User: What does the starting design look like on its target, a DUF86 domain-containing protein from Cyanophyceae?

Target: MTKISRLQITRKLRAMMSYINELEAFEDLTLDEYLRNFREQLVVERLIELIIQASLDITRFLLKNIHQTSPKENATVFLVAGQYGLITAEVATNLAEFGKFRNVLAHMYEEIDPVVVFGAIRETLDIYPIYARQIKEYVDSLDLENDNNESFK

Starting minibinder: SEEERKEALKKALRAIADKLVAELKSLQKRLAALQAMGLGSPDIRAQMKDTKEQIKTTAKKTSATVRALLEV

Predicted starting complex, target first:
Amino acid sequence: MTKISRLQITRKLRAMMSYINELEAFEDLTLDEYLRNFREQLVVERLIELIIQASLDITRFLLKNIHQTSPKENATVFLVAGQYGLITAEVATNLAEFGKFRNVLAHMYEEIDPVVVFGAIRETLDIYPIYARQIKEYVDSLDLENDNNESFK
Amino acid sequence: SEEERKEALKKALRAIADKLVAELKSLQKRLAALQAMGLGSPDIRAQMKDTKEQIKTTAKKTSATVRALLEV
Repeated sequence: MTKISRLQITRKLRAMMSYINELEAFEDLTLDEYLRNFREQLVVERLIELIIQASLDITRFLLKNIHQTSPKENATVFLVAGQYGLITAEVATNLAEFGKFRNVLAHMYEEIDPVVVFGAIRETLDIYPIYARQIKEYVDSLDLENDNNESFK
Repeated sequence: SEEERKEALKKALRAIADKLVAELKSLQKRLAALQAMGLGSPDIRAQMKDTKEQIKTTAKKTSATVRALLEV
């Protein structure tokens, strides 16, 4: 992993974590409060979409550059990441459902169910810190290995 | 030196993050076990509520720690 690639991943992780921080502001809403406030619904939908997209971008980049694979489907990106050890199989399985959900949020606005999105607030806040830690750990392990190899050259 | 302090901070943040991730996963497993026991018991519902609050707090701490780790 080059220093430039590490910086790109770190920037994407920082952006994702900033969106998570913004989403935390909505964690104490009741369903009734959420359903009454269309502006909050739009903000939450966008934040969750951005979090998922950032994770897809990070994961696709790593799979392409480290493992020379480019899965087409969002759910498959996370499942393959689990197979290669970027994230645990448990995290991969859960995030595969988020990958499918991102398609609804981005492209199928008539299919967006605000009750489902409301439930996703807690689910997102619970899993994405774990994802972020696992990716950071994976990237750090690659940089240590690459630094040693470069030293010999 | 500043470099040694930076590495010590990075190591400490990694350890804190790993502990928090392990705690978060343990709490999530506890919640799933409570849900499988059924929701008819007031005692089970009270334990689930407490576990959900702990998950919320722990997830927030994990996010903050990971954000700090990304800045080092």

Expert: Every structure and outcome here is a computed prediction, not an experimental measurement. The binder lays two helices against a mostly helical site. Helix 1 faces the target's I130, R133 and D140. Helix 2 runs from the target's E27 and D28 to its L13, R14 and M17. Swaps always name binder residues, and the partners they contact belong to the target.

User: T62 rests on P129, and S63 grazes M17, I20, E24 and P129. What is the verdict on T62I with S63R: tighter, looser or the same?

Expert: About the same, by prediction, so the start remains the baseline. I62 only brushes P129. R63 forms salt bridges with E24 and E27 but nears the positive R122, which may offset them.

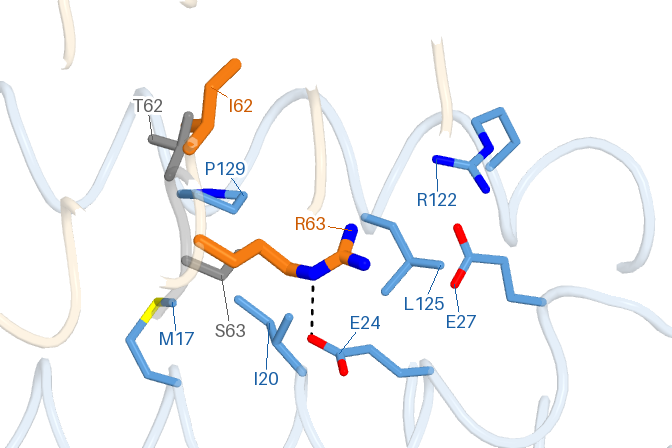
S63R and T62I near the target's E24, E27 and P129, with old side chains gray, new ones orange and target residues blue. Only one of the repeated predictions is pictured each time, with dashes for its possible hydrogen bonds; only those that persist from model to model count as bonds in the text.

User: A59 skims R122, L125, D126 and P129. L70 nestles against the target's L13 and R14, with a backbone hydrogen bond to the latter. Does A59V with L70A hurt binding?

Expert: Yes, predicted binding falls sharply, and no reliable pose emerges. Trimming the leucine probably removes a hydrophobic anchor, though valine could also crowd position 59.

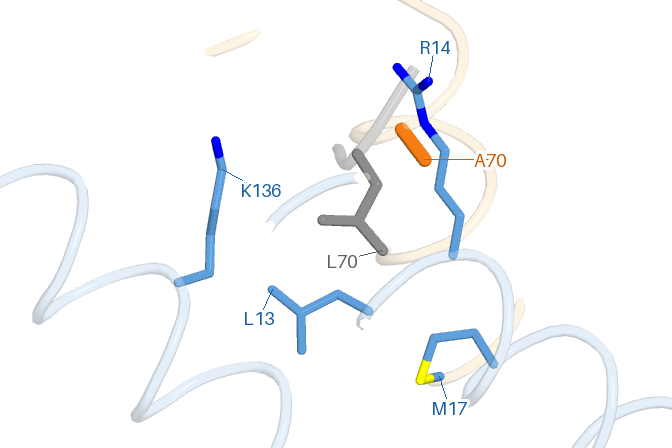
L70A laid onto the earlier pose, by the target's L13, R14 and M17.

User: K25 touches I130, while K56 lies along E27 and R122 and pairs with D28. With K25H and K56L, should we expect improvement?

Expert: No, expect a decline. H25 still touches I130, and L56 meets E27 and L125. Losing the salt bridge to D28 is a plausible cause.

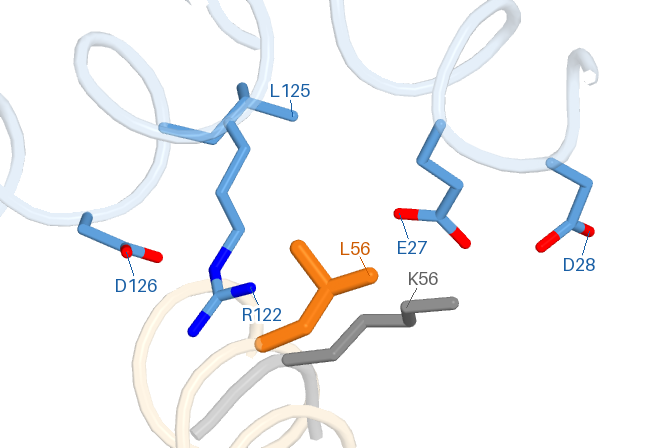
K56L beside the target's E27, D28 and L125.

User: I55 just reaches D126, next to A59's light contacts. Which way does affinity move with I55M and A59L?

Expert: Far downward in the prediction, with no dependable placement. The added bulk may fit poorly where the helix passes D126.

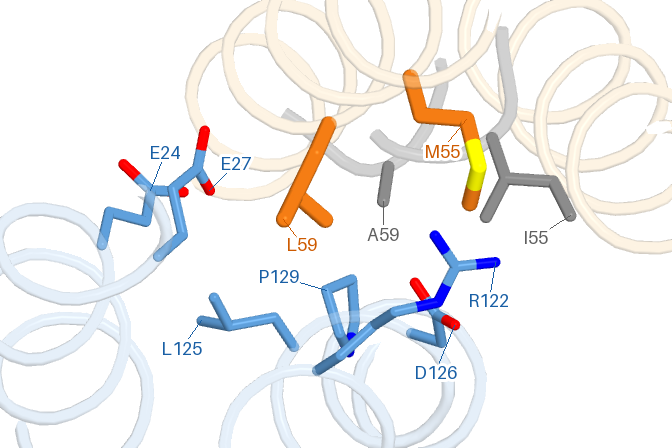
A59L and I55M near the target's L125, D126 and P129.

User: The binder's R14 pairs with D140, and L70 sits against L13. Are R14L and L70E together tighter, looser or the same?

Expert: Much looser, as modelled, with no trustworthy pose. Removing a salt bridge and putting a charge into a hydrophobic contact could both contribute.

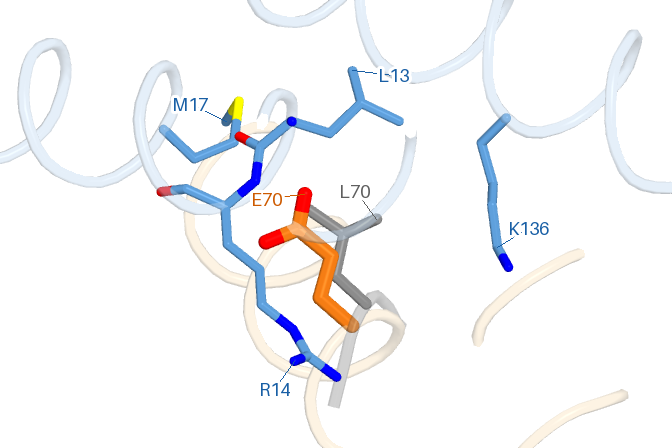
L70E laid onto the earlier pose, by the target's L13, R14 and M17.

User: V21 leans on I130 and R133, and A59 lies close to P129. Does V21Y with A59Y hurt?

Expert: Yes, the predicted loss is large. The binder adopts a different pose, with Y21 against F38 and R39, and Y59 among L42, Y109 and I112, hydrogen bonding to E45. The original site may not accommodate both rings.

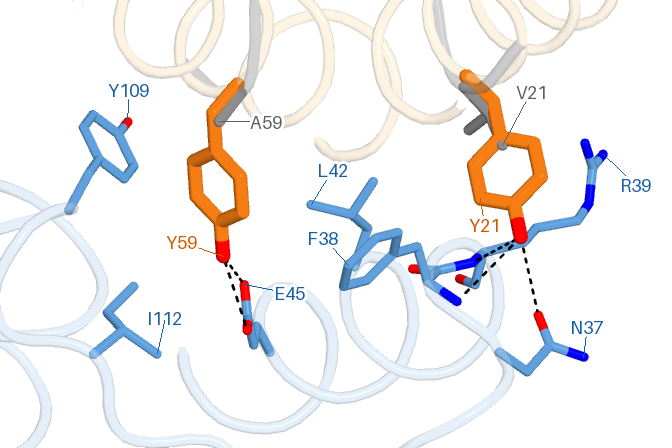
A59Y and V21Y near the target's F38, L42 and Y109, with the old binder laid onto the new pose.

User: L69 rests against K136, and the binder's R14 bridges to D140. Should R14K with L69Y improve things?

Expert: No, a decline is expected. Y69 keeps K136 and hydrogen bonds to D140, but K14 sits against the like-charged R133. The binder's V66 also loses M17 and R133, suggesting that helix 2 seats less well.

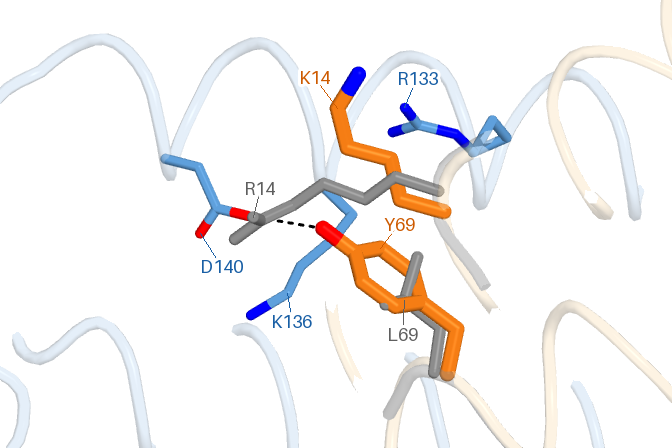
L69Y and R14K by the target's R133, K136 and D140.

User: Where does affinity go with R14K and T62I, which alter the partners of D140 and P129?

Expert: Upward, by prediction, and this design becomes the baseline. K14 lies along R133 and forms a salt bridge with E137, while I62 only grazes P129. The binder's K25 now pairs with E90, and its Q28 hydrogen bonds to D126. These polar contacts may explain the gain, but neither swap earns sole credit, since each has appeared with another partner without improvement.

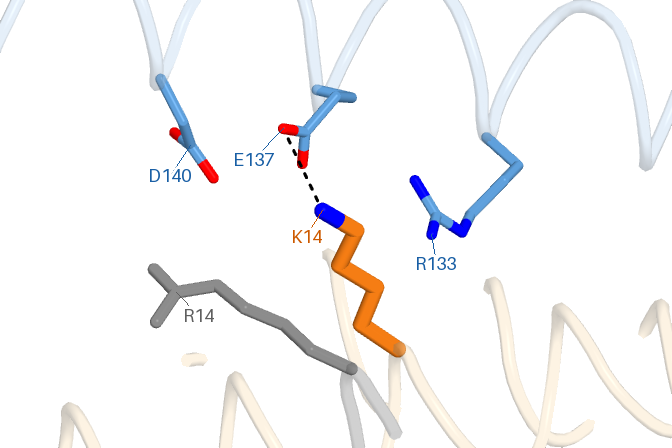
R14K among the target's R133, E137 and D140.

User: Here I55 brushes R122 and D126, and L70 contacts the target's L13, R14 and K136. What is the verdict on I55A with L70Q?

Expert: Far looser in the prediction, with no credible pose. Every replacement of L70 so far has this result, which suggests an anchoring role, although each comes with a second swap.

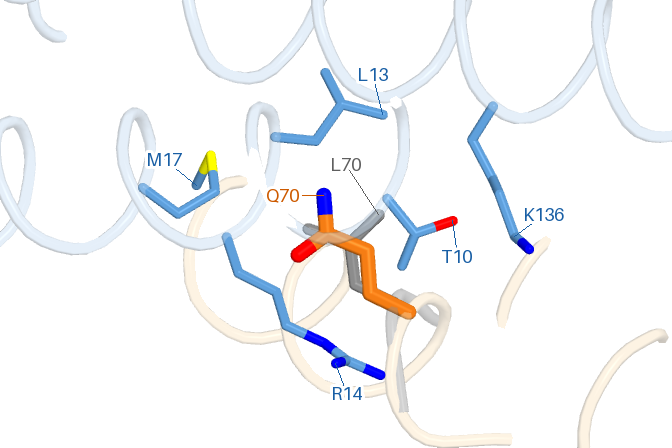
L70Q laid onto the earlier pose, by the target's L13, R14 and K136.

User: K56 pairs with D28, and R67 lies on M17. Does K56E with R67Y hurt?

Expert: Yes, it hurts predicted binding. Y67 keeps M17 and hydrogen bonds to the backbone of M17 and S18, but E56 faces the acidic E27 and D28. As with leucine there, the missing positive charge probably matters.

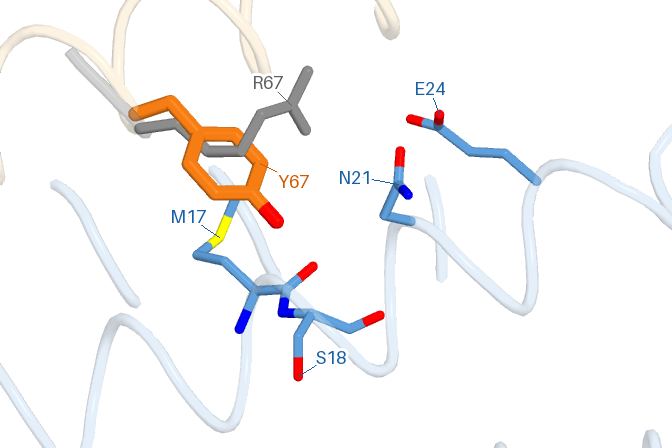
R67Y near the target's M17, S18 and N21.

User: K14 touches R133 and pairs with E137, and L24 rests on D126. Should we expect a gain from K14E with L24N?

Expert: No, expect a decline. E14 gives up the salt bridge and approaches the negative D140, while N24 hardly reaches I130. The binder's V21 loses I130 too, so repulsion and thinner packing may both count.

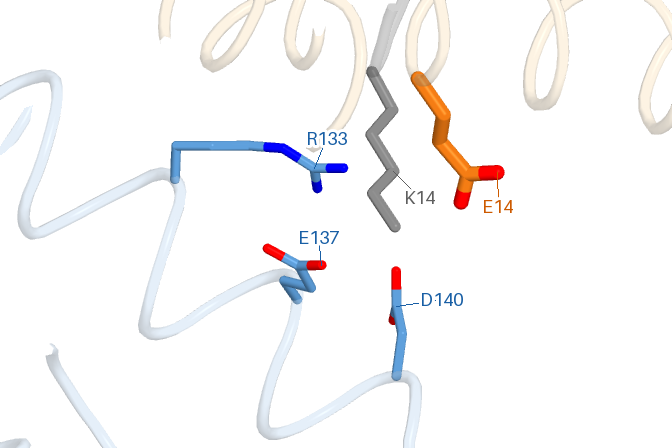
K14E by the target's R133, E137 and D140.

User: Q28 hydrogen bonds to D126, and E71 pairs with the target's R14. Which way does affinity move with Q28R and E71D?

Expert: It essentially stays put in the prediction, so the baseline stands. D71 preserves the pairing, and R28 bridges to E123 and D126. Water may compete for these charges, leaving little net gain.

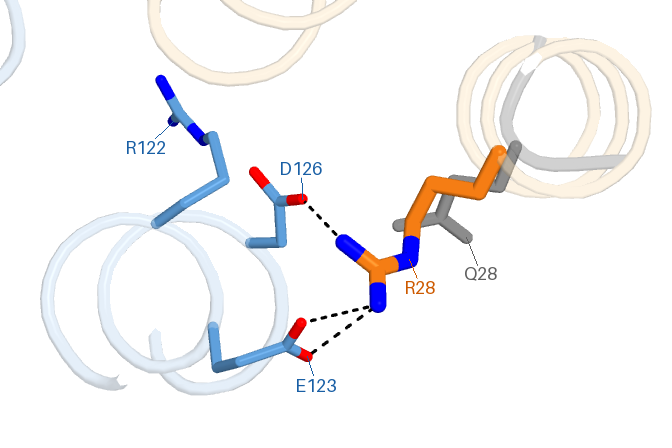
Q28R beside the target's E123 and D126.

User: A59 skims R122, L125 and D126, and K60 pairs with E27. Is A59L with K60F tighter, looser or the same?

Expert: Much looser, as computed. L59 presses against D126, P129 and I130, and F60 meets E24, but the salt bridges from K60 to E27 and K14 to E137 disappear. The new packing seems a poor trade for them.

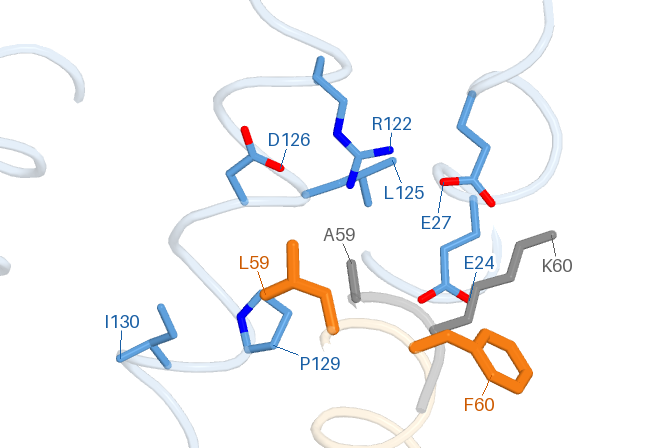
A59L and K60F near the target's E24, E27, D126 and P129.

User: A17 just reaches R133, and S63 grazes M17, I20, E24 and P129. Does A17W with S63L hurt?

Expert: Yes, predicted binding drops steeply. W17 covers P129, I130 and R133, and L63 meets the serine's neighbours more fully. Yet the binder's K14 loses its salt bridge, V21 loses I130 and L24 loses D126, so the bulk may be displacing helix 1.

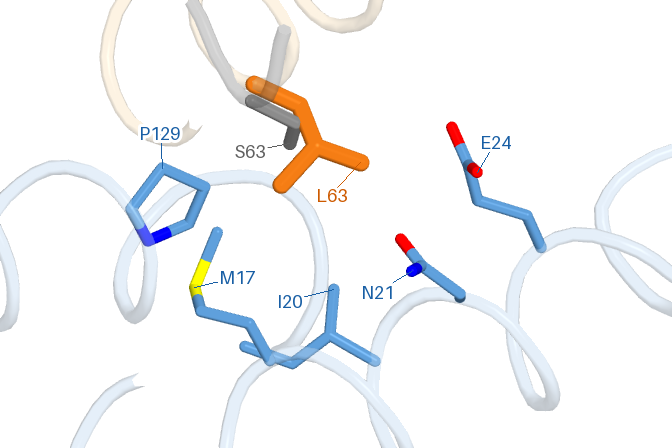
S63L among the target's M17, I20, E24 and P129.

User: K25 pairs with E90, and S63 sits lightly by E24. Should K25M with S63R improve the binder?

Expert: No, a decline is expected. R63 again bridges to E24 and E27 while nearing R122. M25 scarcely touches E90, and the binder's L24 and Q28 lose D126. Those losses probably outweigh anything the arginine adds.

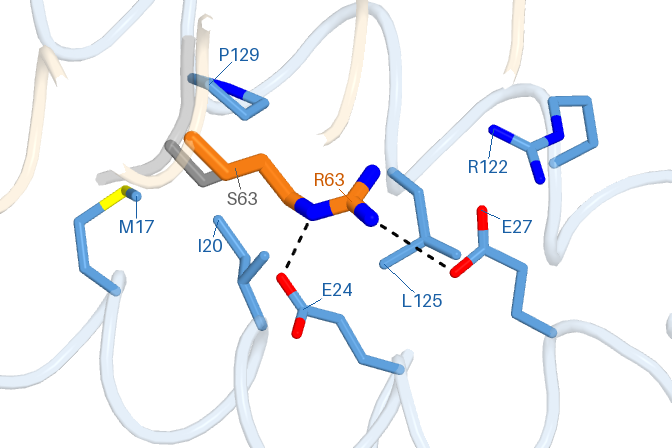
S63R near the target's E24, E27 and R122.

User: K14 contacts R133 and E137, and V21 leans on I130. Where does affinity go with K14N and V21E?

Expert: Upward in the prediction, making this the new baseline. N14 hydrogen bonds to R133, including through a backbone contact. E21 keeps I130 and adds a salt bridge to R133, which the binder's A17 now touches too. Surrounding that arginine with neutral and acidic partners likely helps, though the two swaps cannot be separated.

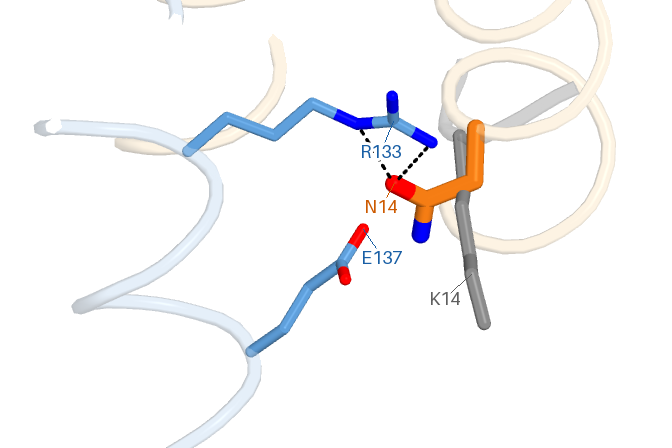
K14N beside the target's R133 and E137.

User: E21 holds I130 and R133, and A59 skims R122, L125 and D126. What is the verdict on E21S with A59L?

Expert: Looser, by prediction. L59 again meets D126, P129 and I130, but S21 only brushes R133. The binder's K25 loses E90 and its Q28 loses D126. A lost salt bridge and crowding at 59 are both plausible causes.

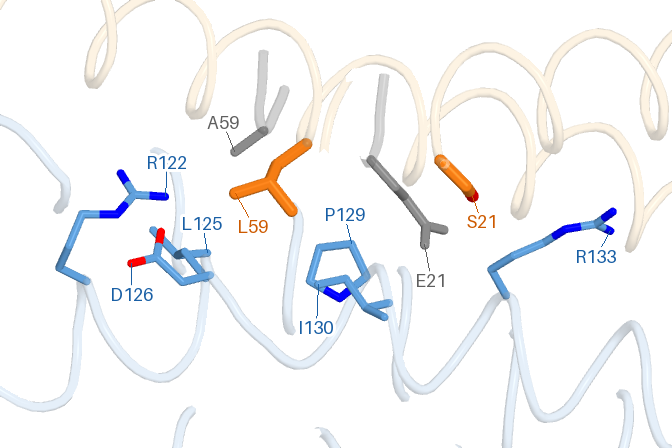
A59L and E21S near the target's D126, I130 and R133.

User: Which design is best overall, and what does this target want?

Expert: The best carries R14N, V21E and T62I. It has a confidently modelled interface and is predicted to bind far better than the start.

Final design: SEEERKEALKKALNAIADKLEAELKSLQKRLAALQAMGLGSPDIRAQMKDTKEQIKTTAKKISATVRALLEV

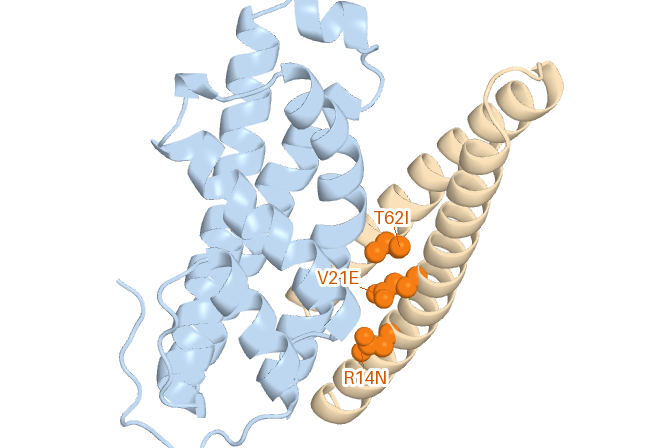
The final complex, with the target pale blue, the binder pale orange and side chains that differ from the start as orange spheres.

The predictions favor polar and acidic partners for the target's R133, supplied by the binder's N14, D18 and E21. They favor positive side chains facing the target's acids: K10 at D140, K25 at E90, K56 at D28 and K60 at E27. On helix 2, the binder's V66 covers M17 and P129, its hydrophobic L70 sits against the target's L13 and R14, and its E71 pairs with that arginine.

They disfavor shrinking L70 or making it polar, placing acids at binder positions 14 or 56, and enlarging A59. Small residues at binder positions 17 and 63 also look safer than bulky hydrophobic ones. Because the swaps come in pairs, each preference is an inference.